# Side-chain replacements in a nanobody against a HicB-like antitoxin

Target, a HicB-like antitoxin domain-containing protein from Fastidiosibacteraceae: MRGDLMKYNINIQEDSNGEYLVTFPDVPEAVTTVEKLTELHTQAADALVSAFDFYIEDKKPIPIPQNIGVDYITLPVGLAAKVYLYNEWLASNLKKTDIASKIGIAPSNLDRLFNLRYRSKIEAIEQALGAFDKHLDIRVI

Starting binder, a nanobody (VHH): DVQLQESGGGLVQAGGSLRLSCAASGSVSDFKLMGWWRQAPGKEREFVARINRKGSTELADSVKGRFTISIDSAENTLALQMNRLKPEDTAVYYCFALLDRNYWGQGTQVTVSS

Predicted complex (target, then binder):
Amino acid sequence: MRGDLMKYNINIQEDSNGEYLVTFPDVPEAVTTVEKLTELHTQAADALVSAFDFYIEDKKPIPIPQNIGVDYITLPVGLAAKVYLYNEWLASNLKKTDIASKIGIAPSNLDRLFNLRYRSKIEAIEQALGAFDKHLDIRVI
Amino acid sequence: DVQLQESGGGLVQAGGSLRLSCAASGSVSDFKLMGWWRQAPGKEREFVARINRKGSTELADSVKGRFTISIDSAENTLALQMNRLKPEDTAVYYCFALLDRNYWGQGTQVTVSS
Repeated sequence: MRGDLMKYNINIQEDSNGEYLVTFPDVPEAVTTVEKLTELHTQAADALVSAFDFYIEDKKPIPIPQNIGVDYITLPVGLAAKVYLYNEWLASNLKKTDIASKIGIAPSNLDRLFNLRYRSKIEAIEQALGAFDKHLDIRVI
Repeated sequence: DVQLQESGGGLVQAGGSLRLSCAASGSVSDFKLMGWWRQAPGKEREFVARINRKGSTELADSVKGRFTISIDSAENTLALQMNRLKPEDTAVYYCFALLDRNYWGQGTQVTVSS
């Protein structure tokens, strides 16, 4: 069964103070701690965004794991959509200005789509994916 | 933004010692976590040692009893004292700090010869 959500494997180590070290086998640059496991999803997403920024700065593809183990977190859907958009743009070898022109948006609006910390509307992300003949497939599970 | 700079790496014979330092542009007492990771050629980056805001430390099993992590508040640095070094400790050592996000240093090479 193919997973439709973007998931990242995690390792969780409880330390002697009752805090948890969280690491990501598929994204070694991502590391965080949480005091309570109820914070895990938010803190893990923040750590992944911080690590993904290095990939973007280096113009490298953001890793998308193929094999998901027992312990993982699911990336928020808006962030996952932006990761896909970045990887599609990178693979295209097109300039950002060419993409902005192709889909009829201001270059600054396109720059916001590549800013993983900016909360973009899903419609804008899909519009940009259209430049690569790609679309988002939405399912409720 | 926080900047981290490692120093103290080098070439040392097996059984020897090195002390790594990591200078931080922000106050080291404010970080939720500081630590050291290392990466040997062809291997993934692996955990070595960490210290939290309260001074509690954890070390990887492979370095327990040989390495010590500490914070020098006066110098605003994180240190890793490495004793009884083995060829298996050969790697680039990265300083890490967690505040509002992840911060990594550029790394310092440690080479342990037989």

Residues are numbered sequentially along each chain, without antibody-specific numbering. The site on the target spans strands (Asp15, Glu19, Leu21, Thr32, Thr33), loops (Ser16, Asn17, Pro28 to Val31, Arg117) and helical residues (Gln43, Ala47, Ser50, Phe54). The binder's CDR2 loop faces target Asp15, Ser16 and Leu21. Its CDR3 loop and framework residues Trp37 and Trp104 cover the region around target Val31.

Every structure here, and every gain, loss or tie, comes from computation rather than measurement. Each step is compared with the baseline, the best design so far.

## Step 1: R50Y

Q: What happens when tyrosine replaces Arg50 in CDR2?

A: The design ranks about the same, and the baseline stays. Tyr50 packs against target Leu21, as arginine does, and adds a hydrogen bond to target Asp15. Elsewhere, binder Leu98 gains contact with target Thr33, while binder Asn102 loses its backbone hydrogen bond to target Ser50. These changes may cancel out.

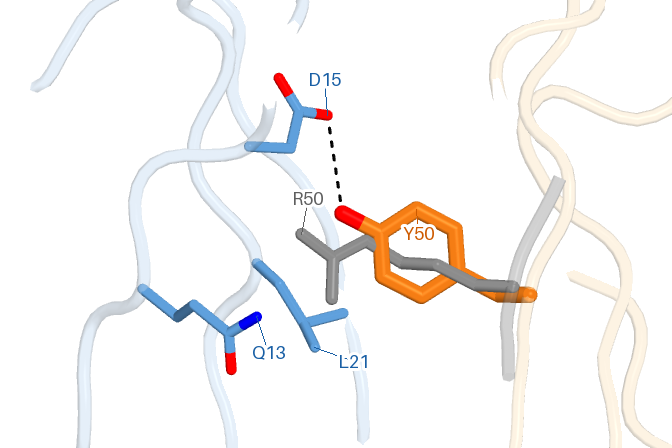
R50Y near target Gln13, Asp15 and Leu21, with the old side chain gray, the new one orange and target residues blue. Here and below, any dashes link polar atoms that lie close in one sampled model; some don't hold up in repeat predictions, and the text doesn't count them.

## Step 2: N102R

Q: How does arginine fare in place of Asn102 in CDR3?

A: It comes out far behind in the prediction. Asn102 hydrogen-bonds to the backbone of target Glu29, and both packs against target Ser50 and bonds to it through the backbone. The variant cannot be placed reliably, but a long, charged side chain plausibly fits badly where a compact amide sits.

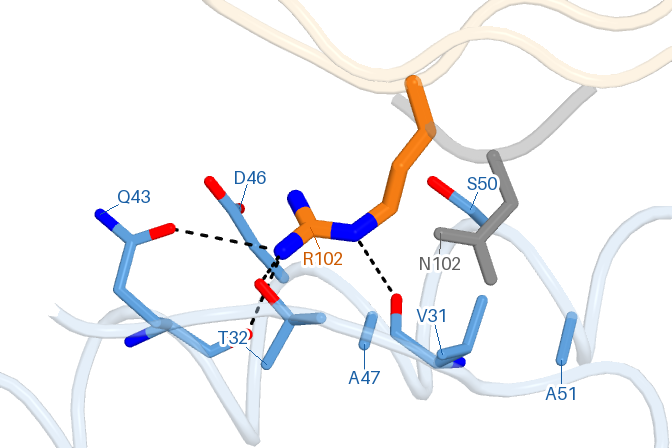
N102R with target Val31, Thr32, Gln43, Ala47 and Ser50.

## Step 3: R101G/N102A

Q: What follows from putting glycine at 101 and alanine at 102 in CDR3?

A: The pair is computed to be unfavorable. Arg101 hydrogen-bonds to target Ser50, although it lies near the similarly charged target Arg117. Neither new residue offers side-chain hydrogen bonds, and glycine may loosen the loop. No dependable pose emerges, and the loss cannot be assigned to either replacement.

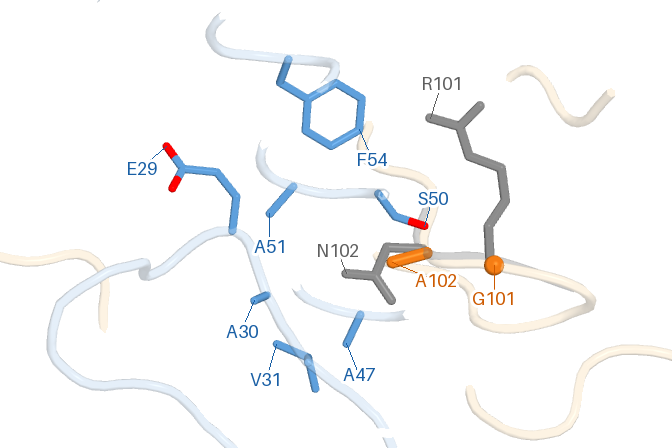
R101G/N102A with target Glu29, Val31, Ser50 and Phe54.

## Step 4: E58Q

Q: What is the effect of exchanging Glu58 in CDR2 for glutamine?

A: The exchange is expected to reduce affinity. Glu58 rests against target Asp15 and hydrogen-bonds to the side chain and backbone of target Ser16. The variant's pose is uncertain, but since glutamine is nearly the same size, the carboxylate may matter as a hydrogen-bond acceptor.

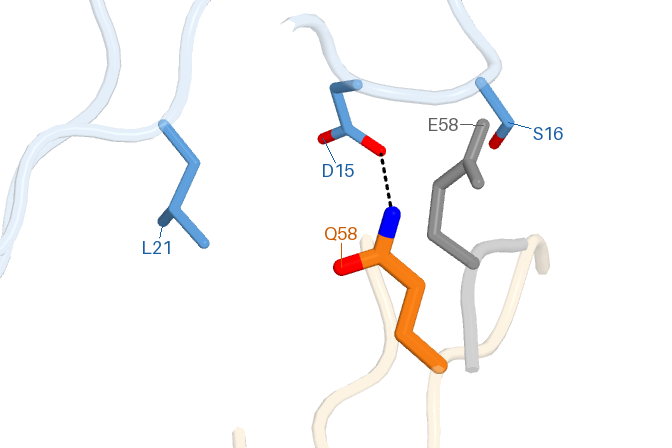
E58Q beside target Asp15, Ser16 and Leu21.

## Step 5: L33M/S56H

Q: How do methionine at 33 in CDR1 and histidine at 56 in CDR2 fare together?

A: They come out ahead in the prediction and form the new baseline. Ser56 hydrogen-bonds to target Ser16, whereas His56 bonds to and packs against target Asn17. Met33, like leucine, only grazes target Leu21 and Thr33, and also brushes Val31.

Binder Trp37 and Phe47 now pack against target Leu21, and binder Arg50 forms a salt bridge with target Asp15. The whole face may be better seated, though neither replacement can be credited alone.

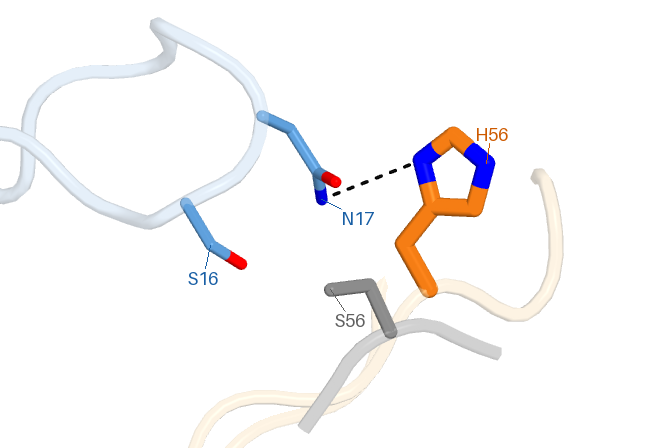
S56H beside target Ser16 and Asn17.

## Step 6: E58L

Q: What does leucine do in place of Glu58?

A: It ranks worse. Leu58 packs against target Asp15 and Leu21 and removes the like-charge pairing with Asp15, but it cannot keep the hydrogen bonds to target Ser16. Binder Met33 gains packing on target Leu21 and Thr32, while binder Arg50 loses its hold on Leu21. The polar contacts appear to be worth more than the added nonpolar surface.

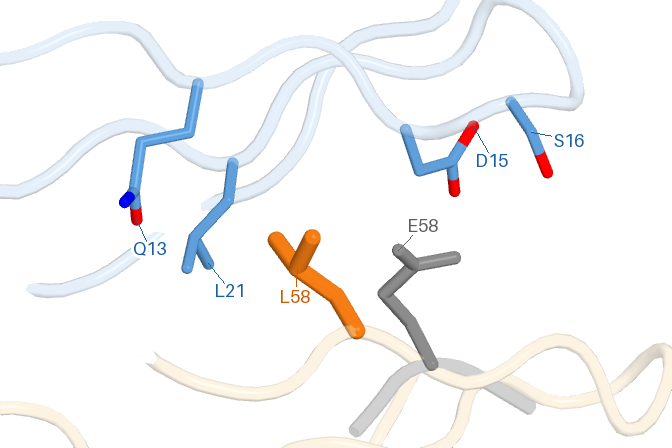
E58L with target Gln13, Asp15, Ser16 and Leu21.

## Step 7: R101Q

Q: How does the design respond to glutamine in place of Arg101?

A: The prediction is essentially unchanged, so arginine stays. In this baseline, Arg101's only notable interaction is its closeness to the positive target Arg117. Gln101 hydrogen-bonds to that residue instead. The exchange looks helpful, and the contacts do not explain why it brings no gain.

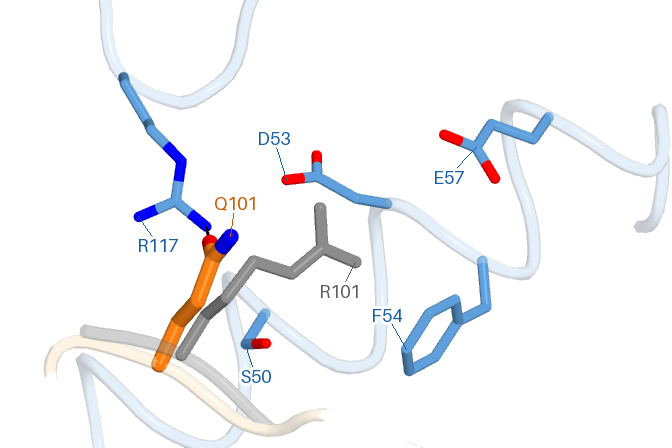
R101Q with target Ser50, Asp53, Phe54, Glu57 and Arg117.

## Step 8: L98F

Q: What happens when Leu98 in CDR3 becomes phenylalanine?

A: The result is computed to be strongly unfavorable. Leu98 packs against target Thr32 on a strand, and the variant finds no trustworthy pose. Both side chains are hydrophobic, so the size and rigid shape of the ring are likely causes.

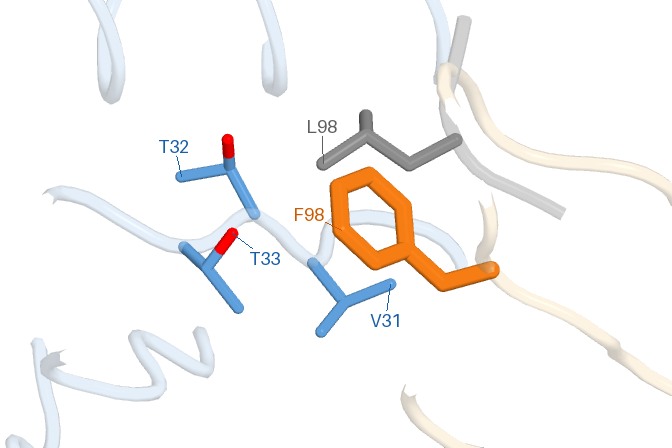
L98F beside target Val31, Thr32 and Thr33.

## Step 9: H56R/E58S

Q: Where does CDR2 with arginine at 56 and serine at 58 rank?

A: It falls behind the baseline in the prediction. Arg56 still packs against target Asn17 but lacks histidine's hydrogen bond. Ser58 still touches target Asp15 but loses the bonds to target Ser16. Either loss could weaken the grip on this target loop, and this step cannot separate them.

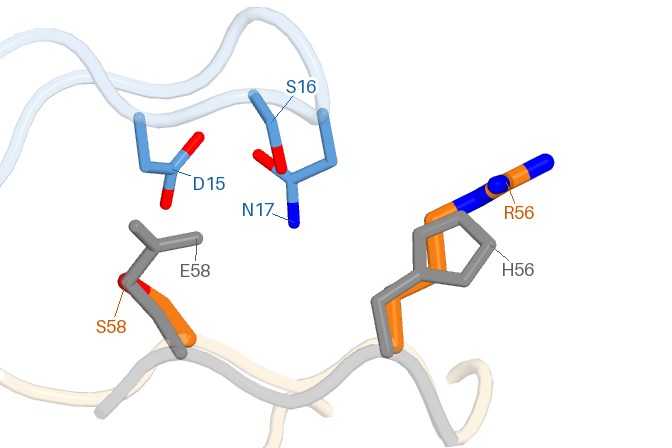
H56R/E58S with target Asp15, Ser16 and Asn17.

## Step 10: R50K

Q: What comes of exchanging Arg50 for lysine?

A: Lysine is expected to enhance affinity and joins the baseline. It keeps the salt bridge with target Asp15 and the packing on target Leu21, and also packs against Asp15. Arginine and tyrosine both end in broad, flat groups, so the slimmer lysine may fit more closely while supplying a complementary charge.

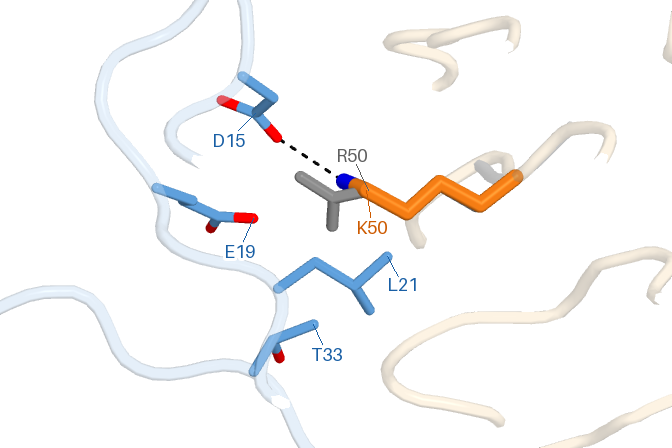
R50K with target Asp15, Glu19, Leu21 and Thr33.

## Step 11: N52W

Q: How does tryptophan fare in place of Asn52 in CDR2?

A: It ranks far worse. Asn52 only skims target Glu19, while Trp52 packs against target Thr33. Across the interface, binder Asn102 stops packing on target Ser50. The bulky ring may shift the binder, although these contact changes hardly explain so large a drop.

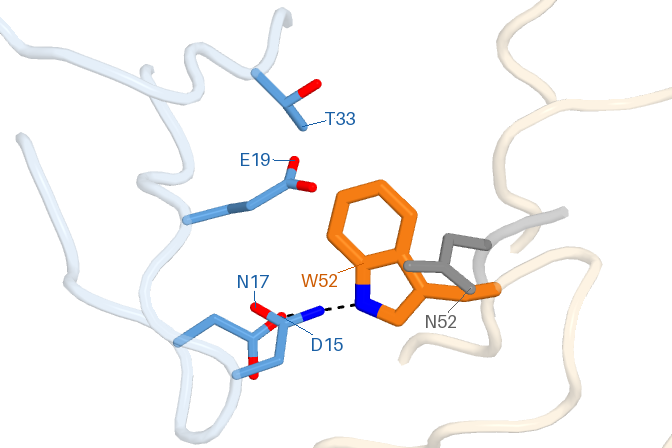
N52W with target Asp15, Asn17, Glu19 and Thr33.

## Step 12: L98Y

Q: What does tyrosine do in place of Leu98?

A: The design comes out far behind in the prediction. Leucine's packing on target Thr32 gives way to a complex that cannot be modelled with confidence. Phenylalanine behaves the same way without a hydroxyl, which points to the aromatic ring as the problem.

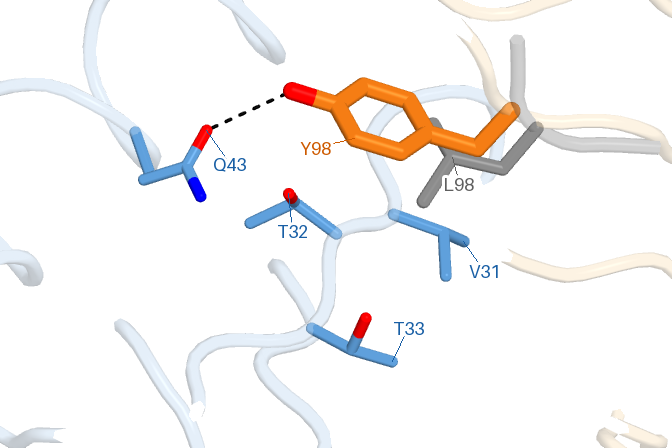
L98Y with target Val31, Thr32, Thr33 and Gln43.

## Step 13: R101K

Q: What is the effect of lysine in place of Arg101?

A: It is computed to be favorable and is carried forward. Arg101 holds its charge close to target Arg117, whereas Lys101 makes only glancing contact with that residue and target Ser50. Less repulsion may help, but neutral glutamine brings no gain in step 7, so the contacts do not fully explain the result.

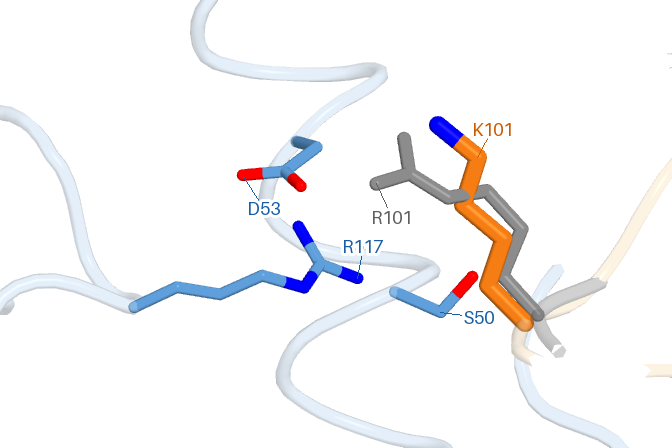
R101K with target Ser50, Asp53 and Arg117.

## Step 14: T57L

Q: What happens when Thr57 in CDR2 becomes leucine?

A: The two designs rank about level, and threonine stays. Both residues have only marginal contact with target Ser16. This side chain probably contributes little to the interface.

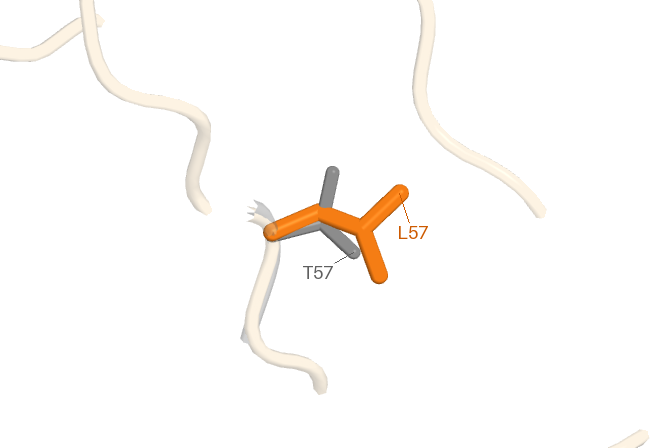
T57L, with no target residue near enough to be drawn.

## Step 15: F96S

Q: How does serine fare in place of Phe96 in CDR3?

A: It is expected to reduce affinity sharply. Phe96 packs against target Val31, while Ser96 makes no lasting contact. Binder Asn102 also loses its hydrogen bonds to the backbone of target Glu29 and Val31, and its backbone bond to target Ser50.

New packing by binder Met33, Trp37 and Lys101, on target Leu21, Thr23 and Ser50 respectively, does not compensate. The ring probably both covers Val31 and helps hold CDR3 in position.

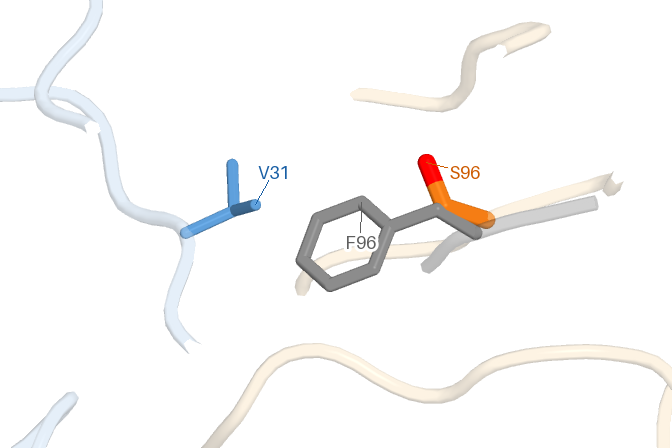
F96S beside target Val31.

## Step 16: E58S

Q: What does serine at 58 do on its own?

A: It ranks worse. Ser58 stays against target Asp15 and relieves the like-charge pairing, but is probably too short to keep the hydrogen bonds to target Ser16. This replacement could account for the loss in step 9, though the baseline there differs.

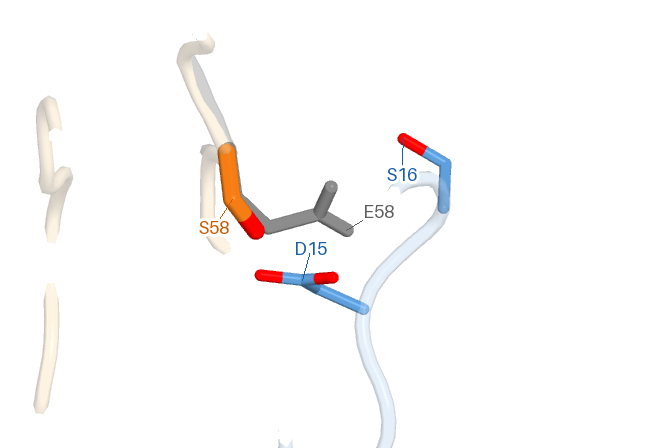
E58S beside target Asp15 and Ser16.

## Step 17: N52G/E58Q

Q: What follows from combining glycine at 52 with glutamine at 58?

A: The combination is computed to be highly unfavorable. Gly52 gives up asparagine's faint contact with target Glu19, and Gln58 packs against target Asp15 without bonding to Ser16. The drop exceeds that of E58Q alone in step 4. Glycine may add harmful flexibility, but the baselines differ, so its share is uncertain.

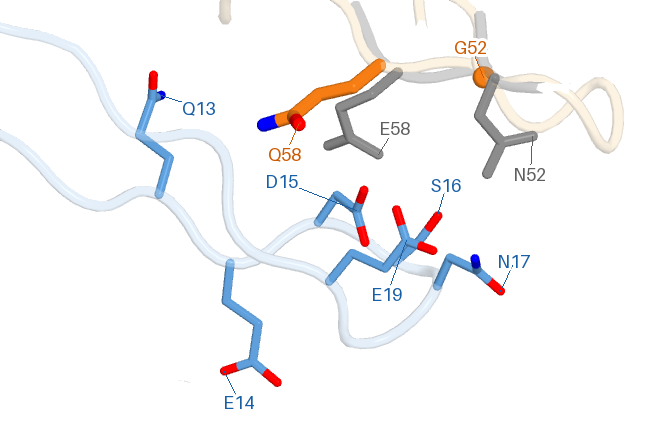
N52G/E58Q with target Asp15, Ser16, Asn17 and Glu19.

## Step 18: N102Y

Q: How does the design respond to tyrosine in place of Asn102?

A: It ranks far worse. In this baseline, Asn102 hydrogen-bonds to the backbone of target Glu29 and Val31 and keeps its packing and backbone bond with target Ser50. No reliable pose is found for Tyr102. Together with the arginine result and, less directly, the variant containing alanine, this suggests a need for a compact polar side chain.

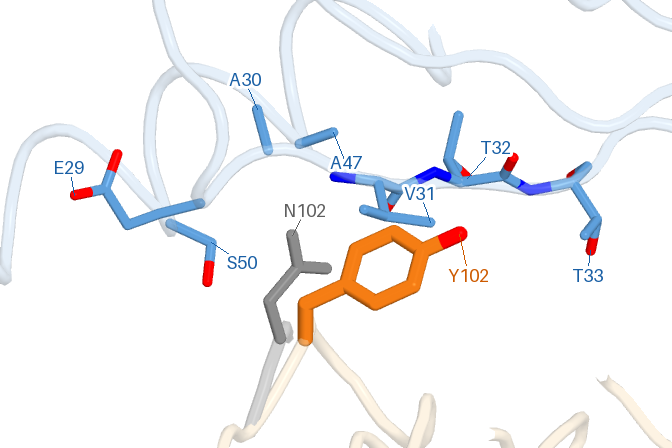
N102Y laid onto the earlier design's pose, with target Glu29, Val31, Ala47 and Ser50.

## The resulting design

The best design carries L33M/R50K/S56H/R101K. It ranks far better than the starting nanobody, and its predicted interface is moderately confident.

Final sequence: DVQLQESGGGLVQAGGSLRLSCAASGSVSDFKMMGWWRQAPGKEREFVAKINRKGHTELADSVKGRFTISIDSAENTLALQMNRLKPEDTAVYYCFALLDKNYWGQGTQVTVSS

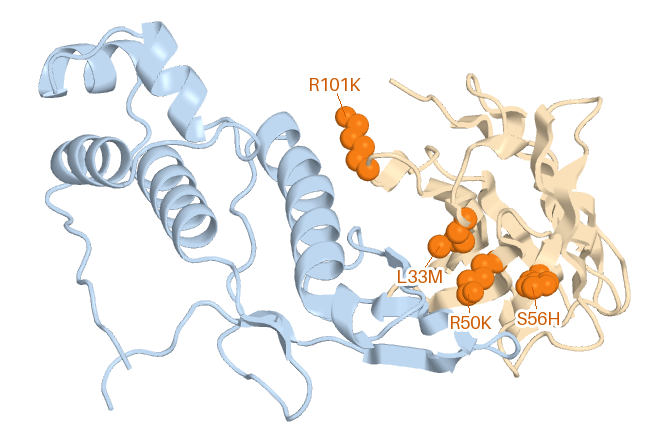
The whole final complex, with the target pale blue, the binder pale orange and the side chains that differ from the start as orange spheres.

## What this target wants from a binder

The predictions favor hydrophobic cover over target Val31 and Leu21. Binder Phe96, Trp37 and Trp104 pack on Val31, and Trp37 and Phe47 on Leu21. Trp104 also meets target Phe54 and bonds to the backbone of target Glu29. Of these binder residues only Phe96 is varied, and shrinking it to serine is costly. Beside target Thr32, binder position 98 does much better with leucine than with an aromatic ring.

The favored polar contacts are specific. Binder Asn102 supplies a compact amide for the target backbone at Glu29 and Val31, and binder Glu58 holds target Ser16, outranking the alternatives despite the neighboring Asp15. Lysine is preferred at binder position 50, where it pairs with Asp15, and at 101, for less clear reasons. Histidine at 56, against target Asn17, and methionine at 33 are supported as a pair, while position 57 accepts threonine or leucine.

The predictions argue against bulky replacements at binder positions 52, 98 and 102, and against giving up the Phe96 ring or the Glu58 carboxylate.